Target, a LytR/AlgR family response regulator protein from Bacteroidales (possibly a single domain): MKWFELLQQPQEEIESIFVKSDYKLIQVELKNILYIEGLKDYIKIYEENSPKPILSLMSMKSIEELLPASRFIRVHRSYIVQKDKIRIIDRGRIVFGKNYIPVSDSYKQIFQDFLNKRS

Starting nanobody, numbered sequentially along the chain: QVQLVESGGGLVQAGGSLRLSCAASRRISDFPSVAWFRQAPGKEREFVAKILFASGSTTYGDSVKGRFTISRDNAEYLVYLQMDSLKPEDTAVYYCAARGVVLVNGFNVKKDYWGQGTQVTVSS

Folding the sequences together gives this model.
Amino acid sequence: MKWFELLQQPQEEIESIFVKSDYKLIQVELKNILYIEGLKDYIKIYEENSPKPILSLMSMKSIEELLPASRFIRVHRSYIVQKDKIRIIDRGRIVFGKNYIPVSDSYKQIFQDFLNKRS
Amino acid sequence: QVQLVESGGGLVQAGGSLRLSCAASRRISDFPSVAWFRQAPGKEREFVAKILFASGSTTYGDSVKGRFTISRDNAEYLVYLQMDSLKPEDTAVYYCAARGVVLVNGFNVKKDYWGQGTQVTVSS
Repeated sequence: MKWFELLQQPQEEIESIFVKSDYKLIQVELKNILYIEGLKDYIKIYEENSPKPILSLMSMKSIEELLPASRFIRVHRSYIVQKDKIRIIDRGRIVFGKNYIPVSDSYKQIFQDFLNKRS
Repeated sequence: QVQLVESGGGLVQAGGSLRLSCAASRRISDFPSVAWFRQAPGKEREFVAKILFASGSTTYGDSVKGRFTISRDNAEYLVYLQMDSLKPEDTAVYYCAARGVVLVNGFNVKKDYWGQGTQVTVSS
């Protein structure tokens, strides 16, 4: 593959991604995402103001490779959260309504670094 | 759009160390990841190391694992490649690339932005 020969184009900030859900491609606007949960063979994408998550057959690593790190942080092997949607942290957990998202030891440093930049 | 410039290359004796820098014209965390690649004369480009910024996860090519370390600065404008225990086989032009994502006809398409490269020469 000729990596040096790819034409550069103006790159705007990505605002949405497509994920495969129930054999369909669904456009997911990044601004609506609260967090992403990994389960065995699929992920659940939880959106603001939506009672049902979007289910997609893909790995946490795969979705992480689509998301800008300026807006998303992985806090657990099973959780990626949108930084700007974090409003409450209670006893080391990120709170989304009635749902508590753990920050595991392996991700504590990157999460602490994120908090330090915001304080 | 982003411009990447590699630096820190040069001539070094086998067993020595060298640190490469990849300077970006915008914050590198605006991208999912940055990777280092290298290409020696007459060979195909080889993956060296990658860092995923959301998790901090790093991945290394088998030929450099244990000897090279990829990292980033706190301001997120620089990515480093620390190269220790250098061998003549590490001689190559080293490139950094930032991976973006664009939407093309309803698909997520990866789009890489490359630096110009920096020469590393390891003498025996």

The site spans the target's helical Glu64 and Glu65, the Ala69–Ser70 loop, and strands bearing Phe18 and Arg74. All structures here are computed, and every outcome reflects a prediction of interface quality rather than a measurement. Each variant is compared with the baseline, the best design so far.

## Positions 56 and 107

What does G56K/F107D do, given that the binder's Gly56 (CDR2) grazes target Ile110 and its Phe107 (CDR3) grazes target Phe18 and Leu25?

Result: The pair is predicted to be severely damaging, and the model cannot place the binder reliably. Charges may be unwelcome beside these nonpolar residues, but neither edit can be blamed individually.

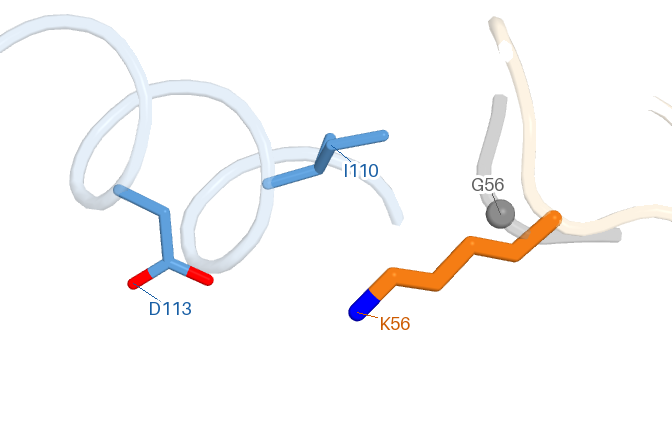
G56K near target Ile110 and Asp113, with the old side chain gray, the new one orange and target residues blue. These views use one predicted model apiece and draw its polar contacts as dashes; a bond that most other predictions lack is treated as absent in the text.

## Proline at 108

In CDR3, Asn108 rests against target Ile17 and hydrogen-bonds to the backbone of target Phe18. How does N108P fare?

Result: This is a far poorer predicted binder, with no dependable pose. Proline lacks asparagine's side-chain amide and restricts the backbone, and either could matter.

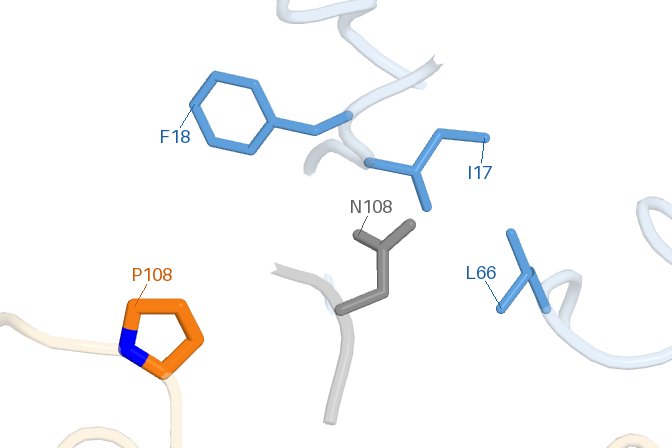
N108P, overlaid on the baseline pose, with target Ile17, Phe18 and Leu66.

## Phenylalanine at 106

Gly106 in CDR3 makes only faint contact with target Phe18 and Leu25. What follows from G106F?

Result: The edit is predicted to be advantageous and joins the baseline. The new ring lies against target Phe18, probably burying nonpolar surface that glycine leaves open. The binder's Phe53 also gains contact with target Ala69.

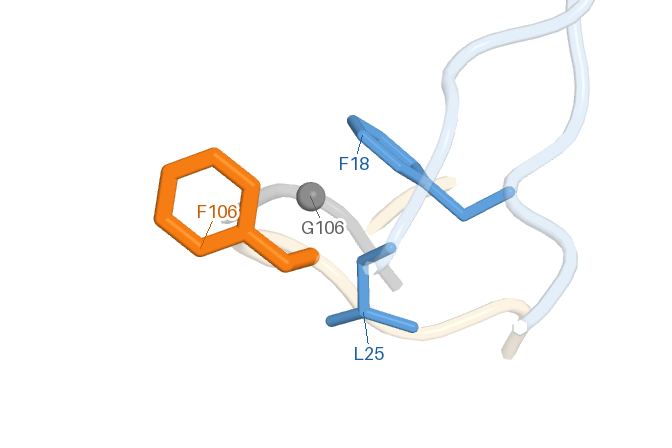
G106F beside target Phe18 and Leu25.

## Glycine at 55

Ser55 in CDR2 hydrogen-bonds to target Glu64 through both backbone and side chain, and touches target Arg74. What happens with S55G?

Result: The edit is predicted to be tolerated, with no real gain, so Ser55 stays. Glycine keeps only the backbone bond to Glu64, suggesting that the serine hydroxyl is dispensable.

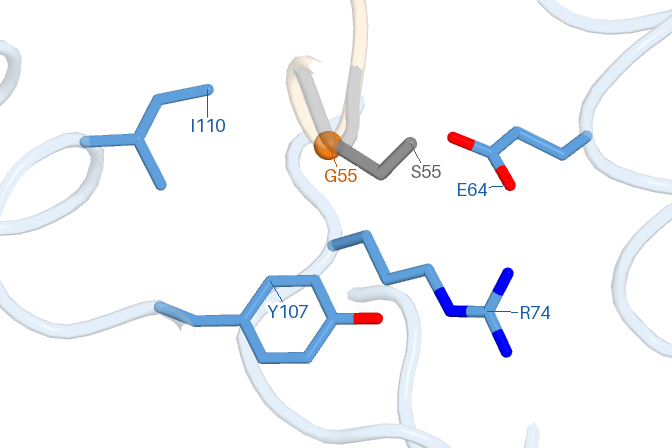
S55G with target Glu64, Arg74, Tyr107 and Ile110.

## Valine at 108

The binder's Asn108 now touches target Ile17 and Leu66 while bonding to the Phe18 backbone. What is the effect of N108V?

Result: Valine is predicted to be highly damaging, leaving the binding mode uncertain. Its side chain cannot hydrogen-bond, so the lost link to Phe18 is a likely cause.

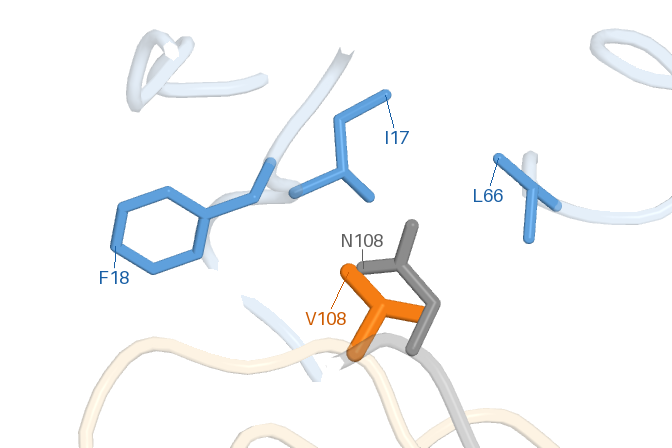
N108V among target Ile17, Phe18 and Leu66.

## Positions 29 and 56

Ser29 in CDR1 forms backbone-to-backbone hydrogen bonds with target Ala69 and Ser70 and leans on Ala69, while the binder's Gly56 skims target Ile110. How does S29P/G56K compare?

Result: The variant is a much poorer predicted binder and has no reliable placement. Proline removes a backbone NH and may disturb the pairing with the target loop. However, G56K also appears in the first variant and could be responsible.

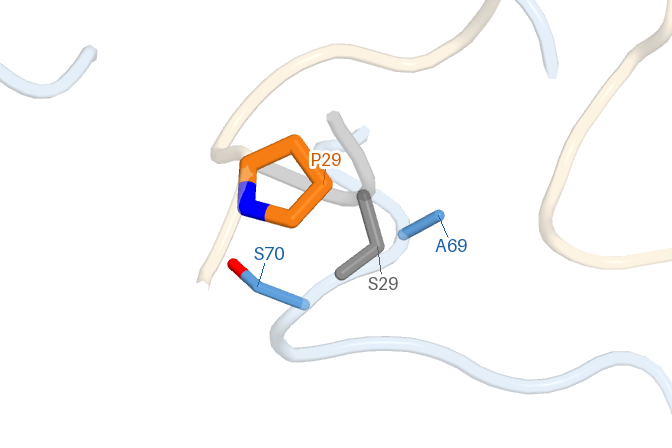
S29P beside target Ala69 and Ser70.

## Tyrosine at 55

What comes of S55Y, which replaces the binder serine that bonds to target Glu64 and touches Arg74?

Result: The prediction is that it is strongly damaging, and no credible pose emerges. Since glycine is tolerated here, crowding by the ring is a likelier cause than loss of serine's hydroxyl.

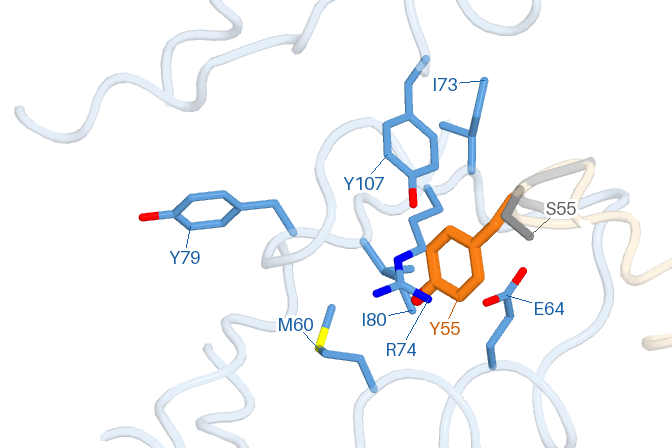
S55Y, overlaid on the baseline pose, with nearby target residues including Glu64, Arg74 and Tyr107.

## Phenylalanine at 55

How does S55F behave at the same spot, where the binder's serine meets target Glu64 and Arg74?

Result: It too is a far poorer predicted binder that cannot be placed with confidence. Rings with and without a hydroxyl fare alike, which points to size as the problem.

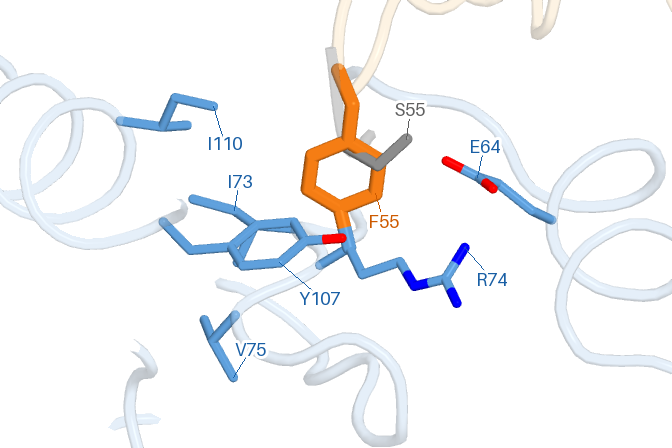
S55F with surrounding target residues including Glu64, Arg74 and Ile110.

## Positions 54 and 55

Ala54 in CDR2 touches target Glu64 and pairs its backbone with that of target Arg74, and the neighboring Ser55 contacts both. What does A54P/S55T do?

Result: Together the edits are predicted to be very damaging, with the pose unresolved. Proline could disrupt the backbone pairing, or branched threonine could crowd a tight space, and this variant cannot separate the two.

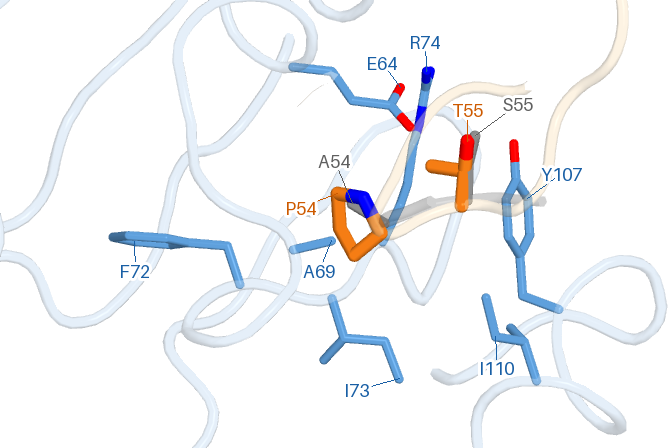
A54P/S55T, overlaid on the baseline pose, with target residues including Glu64, Ala69 and Arg74.

## Tyrosine at 106

The binder's Phe106 sits against target Phe18. What difference does F106Y make?

Result: Tyrosine is predicted to be tolerated, about level with the baseline, so Phe106 remains. It keeps the Phe18 contact and reaches target Leu25, while the binder's Gln1 and Arg26 pick up target Gln11. These additions bring no clear benefit, suggesting that the shared aromatic ring is what counts.

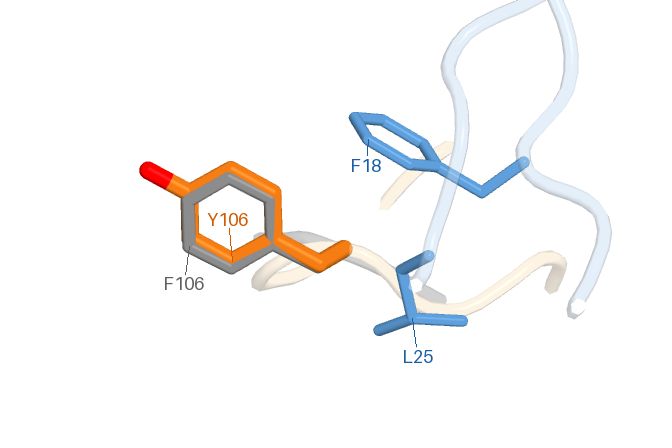
F106Y next to target Phe18 and Leu25.

## Tyrosine at 29

What is the outcome of S29Y, where the binder's serine touches target Ala69 and pairs with the backbone of Ala69 and Ser70?

Result: This is a better predicted binder and becomes the baseline. Tyrosine preserves the backbone bonds and lies against Ser70 as well as Ala69. The wider coverage of this loop probably explains the gain.

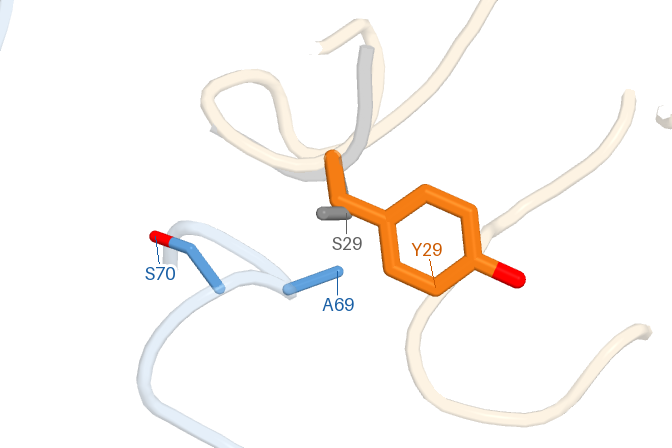
S29Y at target Ala69 and Ser70.

## Positions 26 and 29

In CDR1, Arg26 touches target Glu12 and hydrogen-bonds to its backbone, while Tyr29 covers and bonds to target Ala69 and Ser70. How does R26L/Y29N fare?

Result: The combination is predicted to be severely damaging and yields no trustworthy pose. Leucine cannot make arginine's side-chain bond, and asparagine offers less surface than tyrosine. Either loss may contribute.

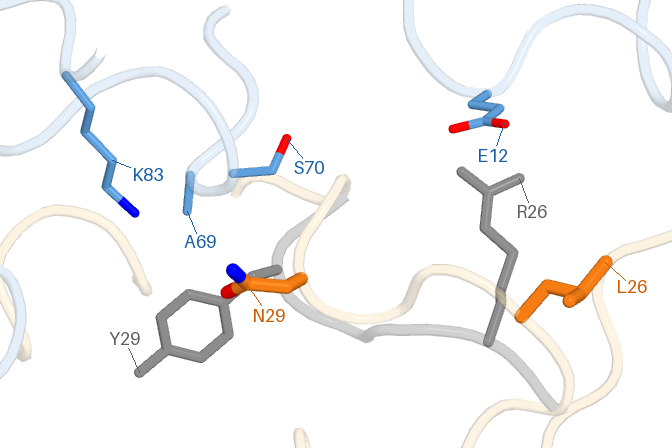
R26L/Y29N with target Glu12, Ala69, Ser70 and Lys83.

## Positions 53 and 105

Phe53 in CDR2 rests on target Ala69, and Asn105 in CDR3 has no consistent target contact. What follows from F53L/N105G?

Result: The pair is predicted to be advantageous, and both edits enter the baseline. Leu53 only brushes target Ala69, and Gly105 only brushes target Phe18. Elsewhere, the binder's Ala54 meets target Ala69, its Arg72 meets Ile110, and its Glu76 forms a salt bridge with Lys83. The smaller residues may let the binder settle differently, though neither edit can be credited alone.

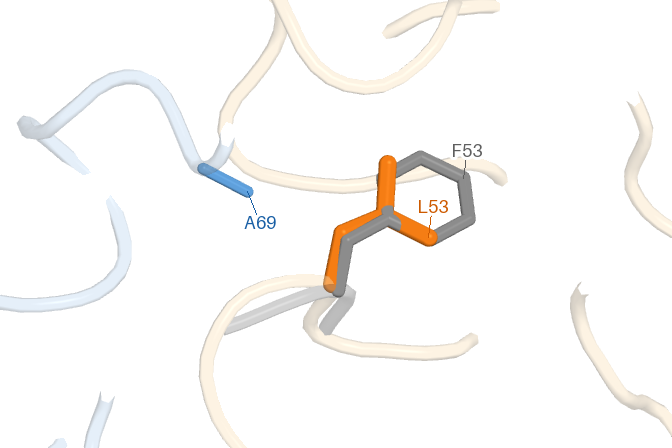
F53L beside target Ala69.

## Leucine at 108

The binder's Asn108 bonds to the backbone of target Phe18 and touches Phe18 and Leu66. What happens with N108L?

Result: Leucine makes a far poorer predicted binder. It contacts target Ile17 and Leu66, but the hydrogen bond disappears, and the binder's Val101 loses target Ile14. With proline and valine also damaging, nonpolar contact appears unable to replace the amide's bond.

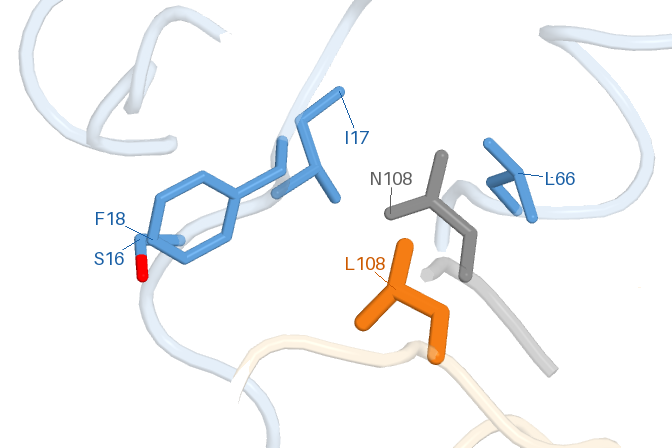
N108L among target Ser16, Ile17, Phe18 and Leu66.

## Valine at 103

Leu103 in CDR3 lies against target Phe18. What is the effect of L103V?

Result: The edit is predicted to be tolerated without improving matters, so Leu103 is kept. Valine still reaches Phe18, and the binder's Asn108 regains contact with target Ile17. A shorter nonpolar side chain seems sufficient here.

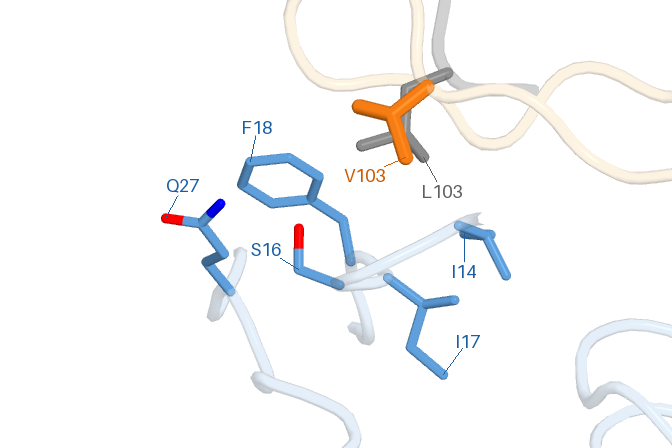
L103V with nearby target residues including Ile14, Ile17 and Phe18.

## What the target wants

The best design carries S29Y/F53L/N105G/G106F. It is a far better predicted binder than the start, with a confidently modelled interface.

Final sequence: QVQLVESGGGLVQAGGSLRLSCAASRRIYDFPSVAWFRQAPGKEREFVAKILLASGSTTYGDSVKGRFTISRDNAEYLVYLQMDSLKPEDTAVYYCAARGVVLVGFFNVKKDYWGQGTQVTVSS

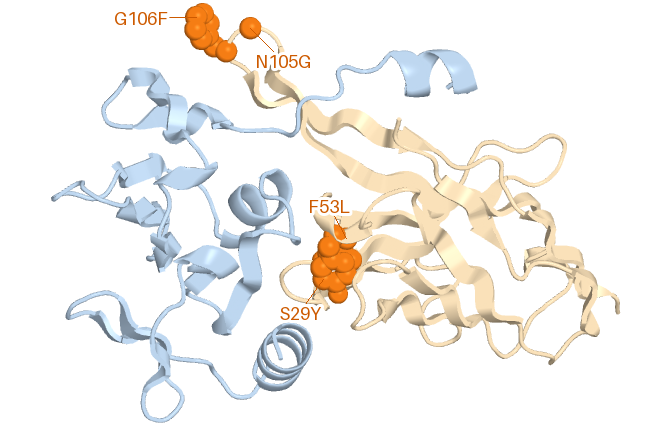
The final complex, with the target pale blue, the binder pale orange and side chains that differ from the start as orange spheres.

Around target Phe18, the predictions favor an aromatic ring at binder position 106, leucine or valine at 103, and asparagine at 108 to bond with the target backbone. At the target's Ala69–Ser70 loop, they favor tyrosine at 29 with its backbone pairing intact. Beside target Glu64 and Arg74, they favor serine or glycine at 55, next to the backbone-bonded Ala54. Leu53 and Gly105 are supported only as a pair. The binder's Lys50 and Lys110 form salt bridges with target Glu65 in both the starting and final models, although no variant tests them.

The predictions argue against proline, valine or leucine at 108 and aromatic rings at 55. They also disfavor G56K/F107D, S29P/G56K, A54P/S55T and R26L/Y29N, without showing which edit in each pair does the harm.